# Mutations in a minibinder against an SCP2 domain-containing protein

The target is an SCP2 domain-containing protein.

Target sequence: MNAKEKLRALVEKMNREPAHIAEEKDRVFQFDLKESGSIQVQFKDGKAYMIEEATEEPNVTLKMNDESFIKMLNDDLNTTMAFMSGKLKVDGSMGLAMKLQQLVKEYKEVS

Starting binder: DDDLLELIRVVLRVVRRLIRENPDAEEEGGVRMFRFTVNFNGRTYTVVALVIDGTITFRVEDADGNIVAIFRLN

In silico complex, binder last:
């Protein structure tokens, strides 16, 4: 499954089982992926929206290669160490990056 | 080597002081981030430190931007 397909699957899962995103503030995450380009996820009114053309103003931009992104979505990336080593670049709040990691972990248990 | 260990000790002292002096609410996601420089043995190093759930992680770069240390303390 490529990076876009993996992200779409996660967003669909979030909306099927919205308990873990119900309290999320409205915000836009941007992912600048080396191979796949820029993609956004918008959280709005307790729902998640995948935006495949970066048209919204992001609250945080995470820059990485597609392999690292797929690892992150699989809960297989140590986000702090990726940031420290330069595999992950963050424009905006590192706290928002850690929030995303926590959401991914929570949705790992959801079918 | 002994110089690298002493640099790490200097950096850690600064991070712990910054934690103590800035008891403010953490960023969303439970993260505190500190950016600062240290002078050690006549050289300037740039430090980025993250404090997450009591774990301190920091990166030390020399003046050329080379990473000379990444250190983690639980």
């Amino acid at each position: 499954m490529n990076a876009k397909e993996k992200l779409r699957a996660l967003v669909e899962k979030m909306n099927r089982e919205p308990a873990h995103i119900a309290e999320e503030k409205d915000r836009v995450f941007q992912f600048d992926l080396k191979e796949s380009g820029s993609i956004q996820v918008q959280f709005k009114d307790g729902k998640a929206y995948m935006i495949e053309e970066a048209t919204e103003e992001p609250n945080v931009t995470l820059k990485m290669n597609d392999e690292s992104f797929i690892k992150m979505l699989n809960d297989d990336l140590n986000t702090t160490m990726a940031f420290m080593s330069g595999k992950l670049k963050v424009d905006g709040s590192m706290g928002l990056a850690m929030k995303l990691q926590q959401l991914v972990k929570e949705y790992k248990e959801v079918s | 080597d002994d110089d690298l260990l002493e640099l790490i000790r200097v950096v850690l002292r600064v991070v712990r002081r910054l934690i103590r002096e800035n008891p403010d609410a953490e960023e969303e996601g439970g993260v505190r981030m500190f950016r600062f420089t240290v002078n050690f043995n006549g050289r300037t190093y740039t430090v980025v430190a993250l404090v997450i759930d009591g774990t301190i992680t920091f990166r030390v770069e020399d003046a050329d931007g080379n990473i000379v240390a990444i250190f983690r303390l639980n």

All structures and effects on binding described here are computational predictions rather than measurements.

## E27D and F71H

The first mutant combines E27D and F71H in the binder, and predicted affinity increases greatly over the starting design. In a binder loop, E27 only grazes target S93, M94 and G95, whereas D27 hydrogen-bonds to S93 and to the backbone of M94 and G95. The shorter side chain plausibly positions its carboxylate better, although the paired mutations cannot be separated here. Position 71, on strand 4, makes no stable target contact with either side chain, and binder V31 loses target M98. This mutant becomes the reference, the best design so far, on which further mutations are made.

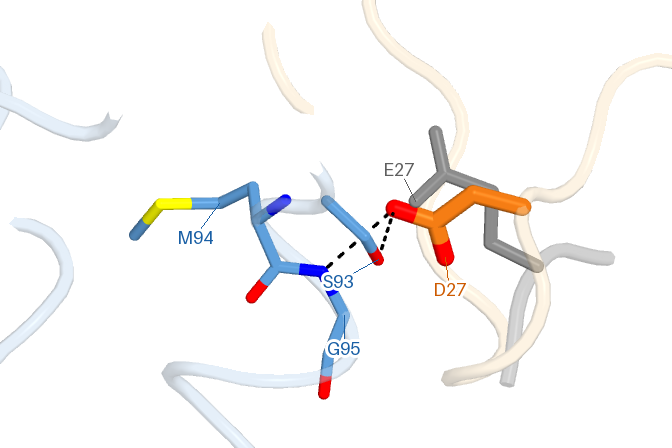
E27D beside target S93, M94 and G95, with the old side chain in gray, the new one in orange and target residues in blue. These views use one predicted model apiece and draw its polar contacts as dashes; only those that persist from model to model count as bonds in the text.

## F58I

With F58I, on strand 3, the binder scores below the reference. Both side chains only brush target M84, so the contacts do not explain the decline.

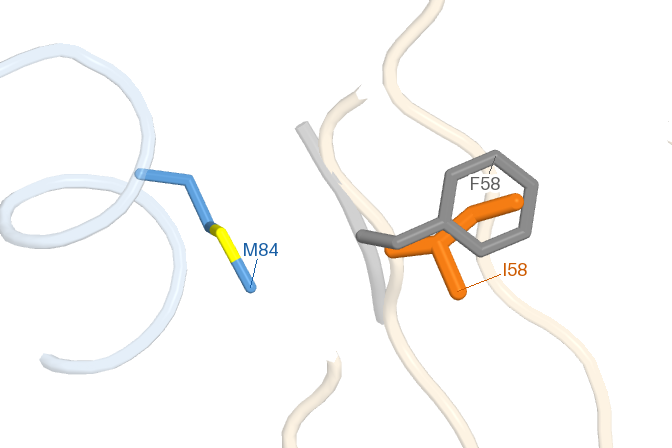
Binder mutation F58I near target M84.

## R72E

The R72E mutant outperforms the reference in silico. Neither residue at this strand 4 position holds a contact with the target. Reversing the charge might improve longer-range electrostatics or interactions within the binder, but this is conjecture. R72E joins E27D and F71H in the reference.

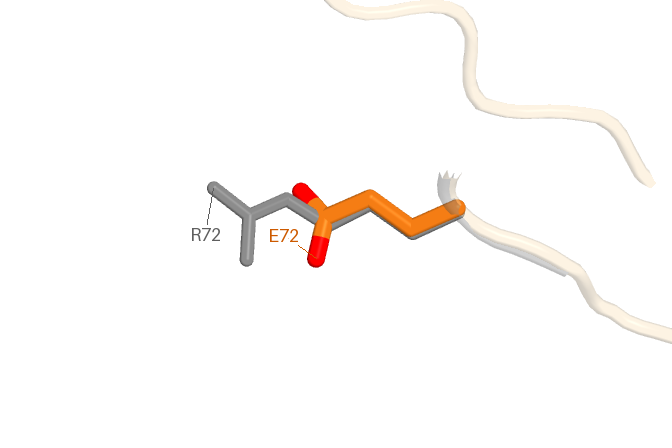
Binder mutation R72E, with no target residue close enough to draw.

## E28N and R35S

When E28N and R35S are introduced together, predicted affinity decreases sharply. Binder loop residue E28 forms a salt bridge with target R27 and rests against L96, while the shorter, neutral N28 scarcely reaches either. Position 35, on strand 1, has no persistent target contact before or after, and binder M33 loses target M94. The broken salt bridge is a likely cause, though R35S may contribute.

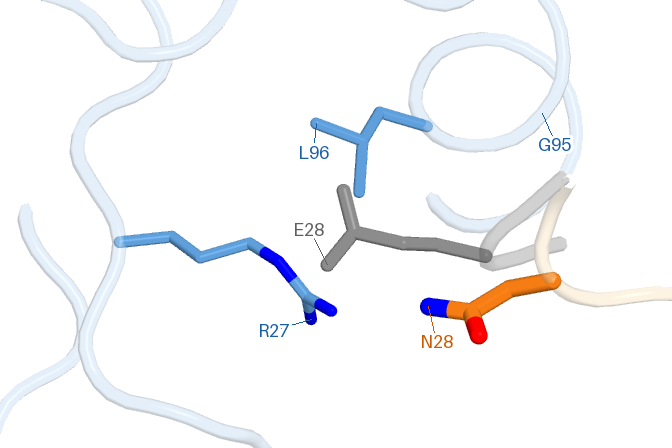
E28N with target R27, G95 and L96, the old binder superimposed on the new pose.

## R35F and F58M

The mutant carrying R35F and F58M is expected to be a much weaker binder than the reference. Position 35 still does not engage the target, and M58 remains marginal to target M84. The losses lie elsewhere: binder M33 leaves target M94, binder V48 leaves target F83, and binder R59 loses its hydrogen bond to the F83 backbone. This suggests an indirect change in how the strands sit on the target.

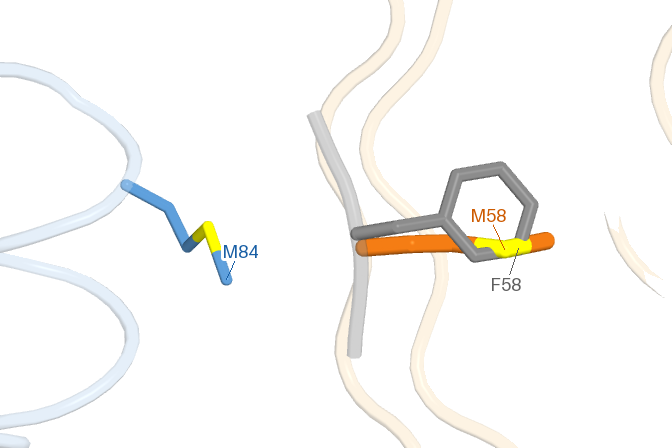
Binder mutation F58M near target M84.

## M33V

M33V alone lowers predicted affinity. From strand 1, binder M33 lies against target F83 and M94, whereas valine retains only a faint contact with M94. A long, flexible side chain appears to reach these hydrophobic helix residues in a way that a short, branched one cannot.

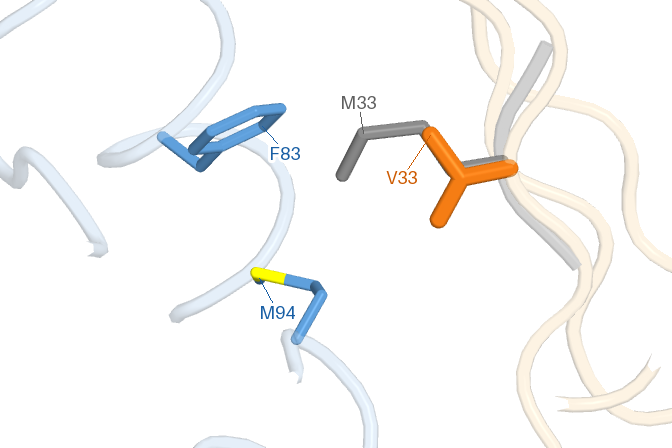
Binder mutation M33V with target F83 and M94.

## I67F and I70V

Combining I67F with I70V gives a mutant that scores far below the reference. On strand 4, binder I70 contacts target M81 and M84, but the smaller valine keeps only M81. Loop position 67 loses its glancing contact with target M84, and binder R59 no longer bonds to the target F83 backbone. Poorer coverage of M84 may be responsible, with neither mutation isolated.

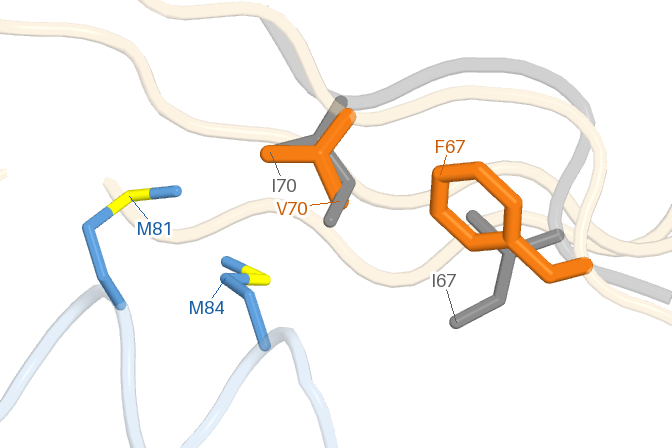
Binder mutations I70V and I67F with target M81 and M84.

## M33V and L50V

Paired with L50V, M33V again underperforms the reference in silico. V33 gives up target F83 and most of its contact with M94. On strand 2, V50 keeps target F83 and M84 but exchanges M94 for T80. Both mutations thus withdraw from M94, although M33V is unfavorable by itself and the effect of L50V remains uncertain.

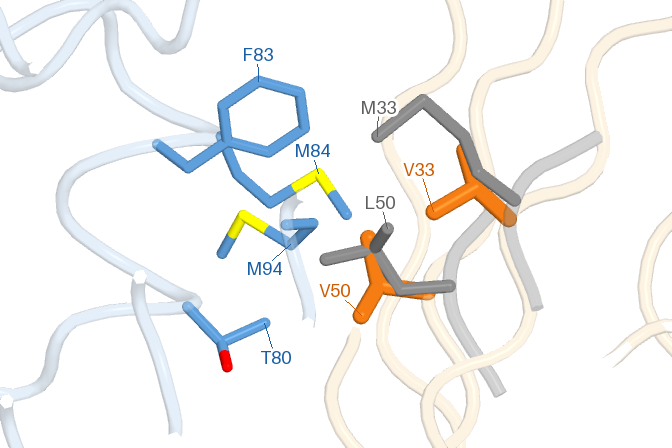
Binder mutations L50V and M33V with target T80, F83, M84 and M94.

## G29L and M33V

Predicted affinity is much lower with G29L and M33V. Binder loop residue G29 only skims target S93, G95 and L96, while leucine settles against G95 and L96. V33 shows the same losses as before. The decline exceeds that of M33V alone, suggesting that leucine carries a cost despite its added contact, perhaps because the loop benefits from glycine's backbone freedom.

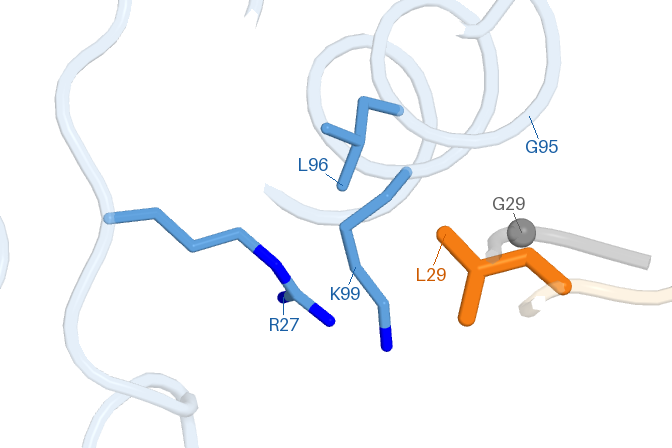
Binder mutation G29L with target R27, G95, L96 and K99.

## V48A

The single mutation V48A causes a large decrease in predicted affinity. On strand 2, valine meets the ring of target F83, whereas alanine loses it and only grazes M84. Binder M33 also loses target M94, and a new contact between binder I67 and target S85 does not compensate. Valine probably supplies hydrophobic bulk that supports the surrounding interface.

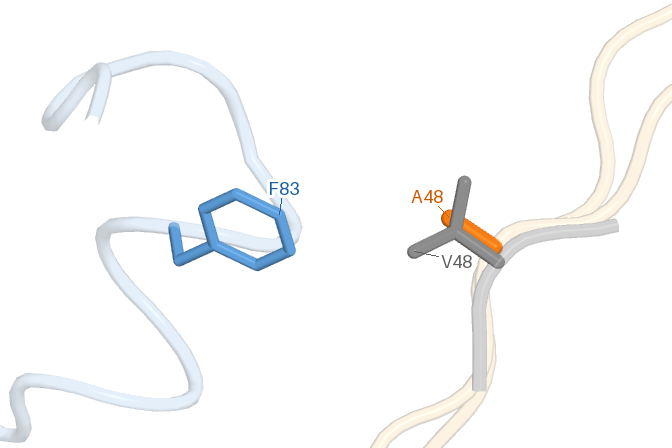
Binder mutation V48A beside target F83.

## F58I in the R72E background

Applied to the reference that now contains R72E, F58I again gives lower predicted affinity. Its contact with target M84 stays marginal, but here binder V48 loses target F83 and binder R59 loses its bond to that residue's backbone. Binder F58 may help shape the strands that present these side chains.

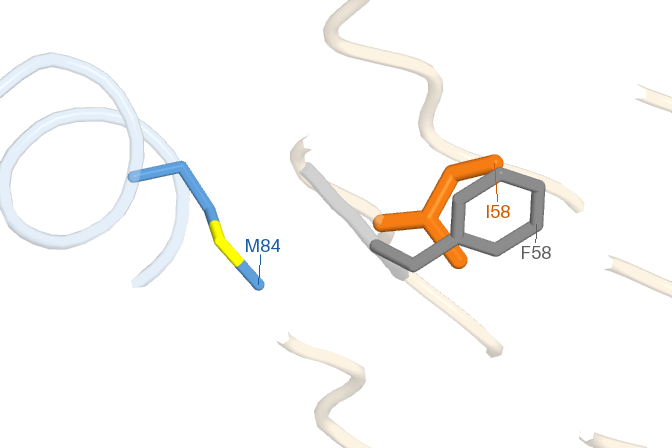
Binder mutation F58I alongside target M84.

## E28Y and V48M

A mutant with E28Y and V48M underperforms the reference by a wide margin in silico. Y28 lies against target R27, G95, L96 and K99 but cannot form the salt bridge. M48 contacts target M84 in place of F83, and binder R59 loses its bond to the F83 backbone. Broader contact seems a poor substitute for the charge pair and valine's fit, although either mutation could dominate.

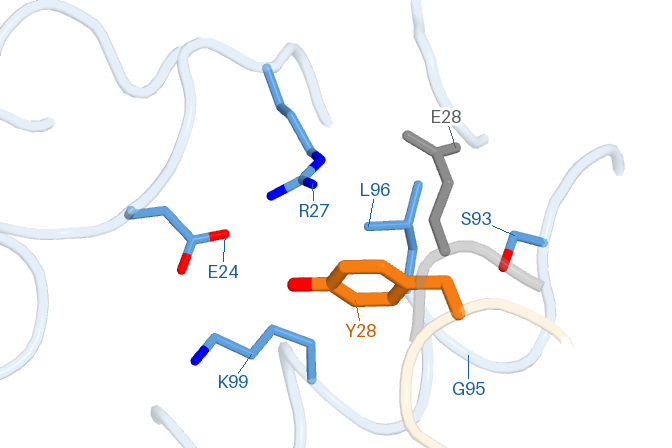
Binder mutation E28Y among target residues including R27, G95, L96 and K99.

## V31Y and V48T

With V31Y and V48T, the design is expected to be a far weaker binder. In the loop, Y31 contacts target M94 and G95 as valine does, without engaging M98. T48 loses target F83 and only brushes M84, while binder L50 gains target T80 and binder I70 gains target S85. Threonine resembles valine in shape, so its polar hydroxyl may suit this site poorly, but the bulky tyrosine could also be responsible.

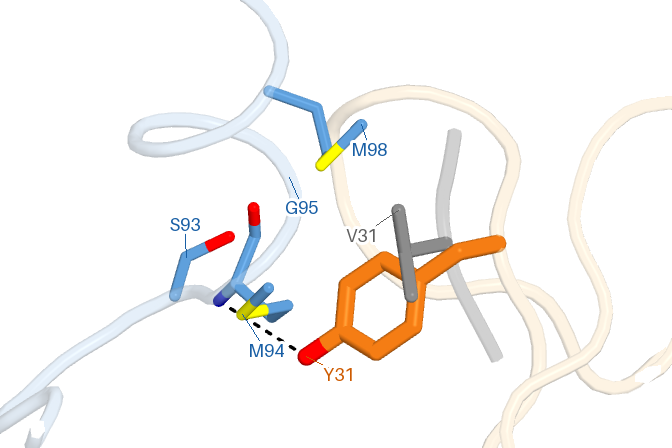
Binder mutation V31Y with target S93, M94, G95 and M98.

## L50I and V51I

The strand 2 mutations L50I and V51I together score below the reference. I50 retains leucine's contacts with target F83, M84 and M94, and position 51 has no lasting target contact in either form. The contacts leave this result unexplained.

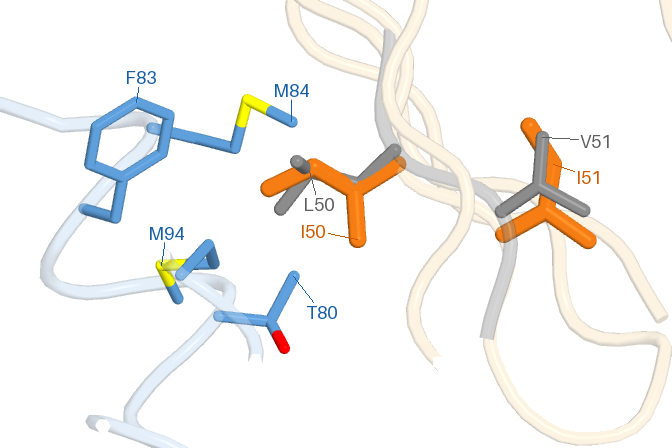
Binder mutations L50I and V51I with target T80, F83, M84 and M94.

## V48F

With V48F, predicted affinity decreases steeply. Phenylalanine preserves the contact with target F83, and binder I67 gains target S85. However, binder M33 loses target M94, binder I70 loses target M81, and binder R59 loses its bond to the target M84 backbone. The large ring may displace neighboring contacts. Taken with the alanine, methionine and threonine mutants, this suggests a site closely matched to valine's size and nonpolar character.

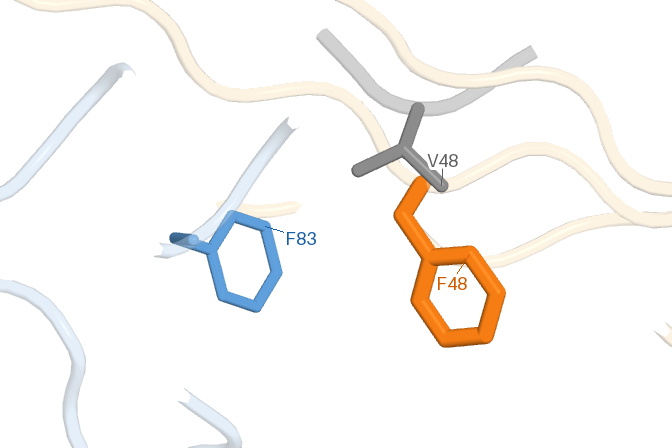
Binder mutation V48F beside target F83.

## D27E

D27E restores the starting residue, and predicted affinity is lower than for the reference. Glutamate loses the hydrogen bonds to target S93 and the backbone of M94 and G95, remaining only loosely in touch. This mutant isolates position 27 and supports the inference that aspartate's length matters, since the charge is unchanged.

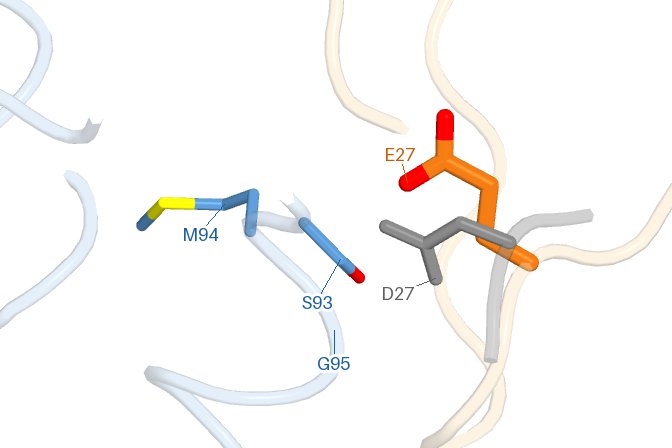
Binder mutation D27E with target S93, M94 and G95.

## V11T and I52H

Predicted affinity increases with V11T and I52H. Position 11, in helix 1, makes no stable target contact either way, and H52 on strand 2 rests against target M98 as isoleucine does. Binder L50 gains target T80 while losing F83 and M84, and binder R59 loses its bond to the target F83 backbone. These changes do not clearly explain the gain, and neither mutation can be credited alone. Both are carried forward.

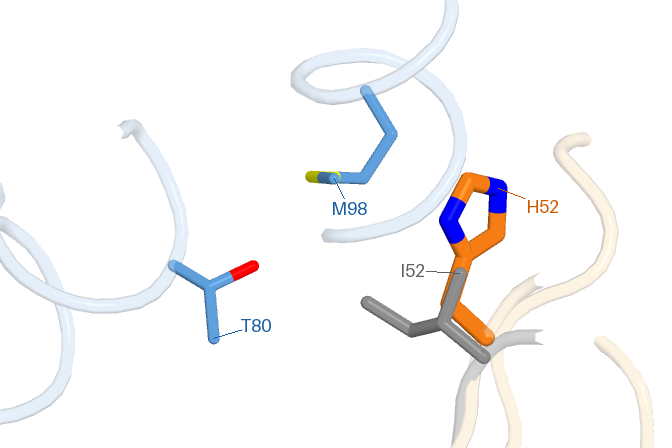
Binder mutation I52H with target T80 and M98.

## V11T, E27D, I52H, F71H and R72E combined

The best design overall carries these five mutations. It is expected to be a much stronger binder than the starting design, and its interface is predicted with confidence.

Final binder: DDDLLELIRVTLRVVRRLIRENPDAEDEGGVRMFRFTVNFNGRTYTVVALVHDGTITFRVEDADGNIVAIHELN

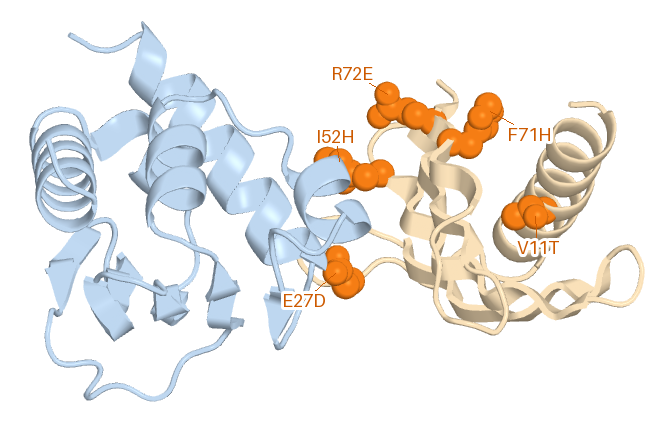
The final complex, with the target in pale blue, the binder in pale orange and side chains that differ from the start as orange spheres.

## What the target wants from a binder

The predictions favor an acidic binder loop beside a largely hydrophobic strand surface. In the loop, they favor aspartate at 27, which hydrogen-bonds to target S93 and the M94 and G95 backbone. They also support keeping E28 opposite target R27, a flexible G29, and a compact V31 against target M94 and G95, although that evidence comes from paired mutations.

On the strands, the preferred side chains are a long methionine at 33, reaching target F83 and M94, and valine at 48, even though V48 is not among the final design's main contacts. The remaining interface places binder L50 against target T80 and M94, binder H52 against target M98, binder T57 against target T80 and M84, and binder I70 against target M81 and M84. Binder R59 hydrogen-bonds to the target M84 backbone, while its bond to F83 appears dispensable. Alternatives to T57 and R59 are untested.

The predictions disfavor lengthening binder residue 27, shortening 33, shrinking or enlarging 48 and replacing F58, and probably also neutralizing 28 or trimming 70. Added contact alone does not ensure higher predicted affinity, and positions outside the interface, such as binder 72, can still influence it.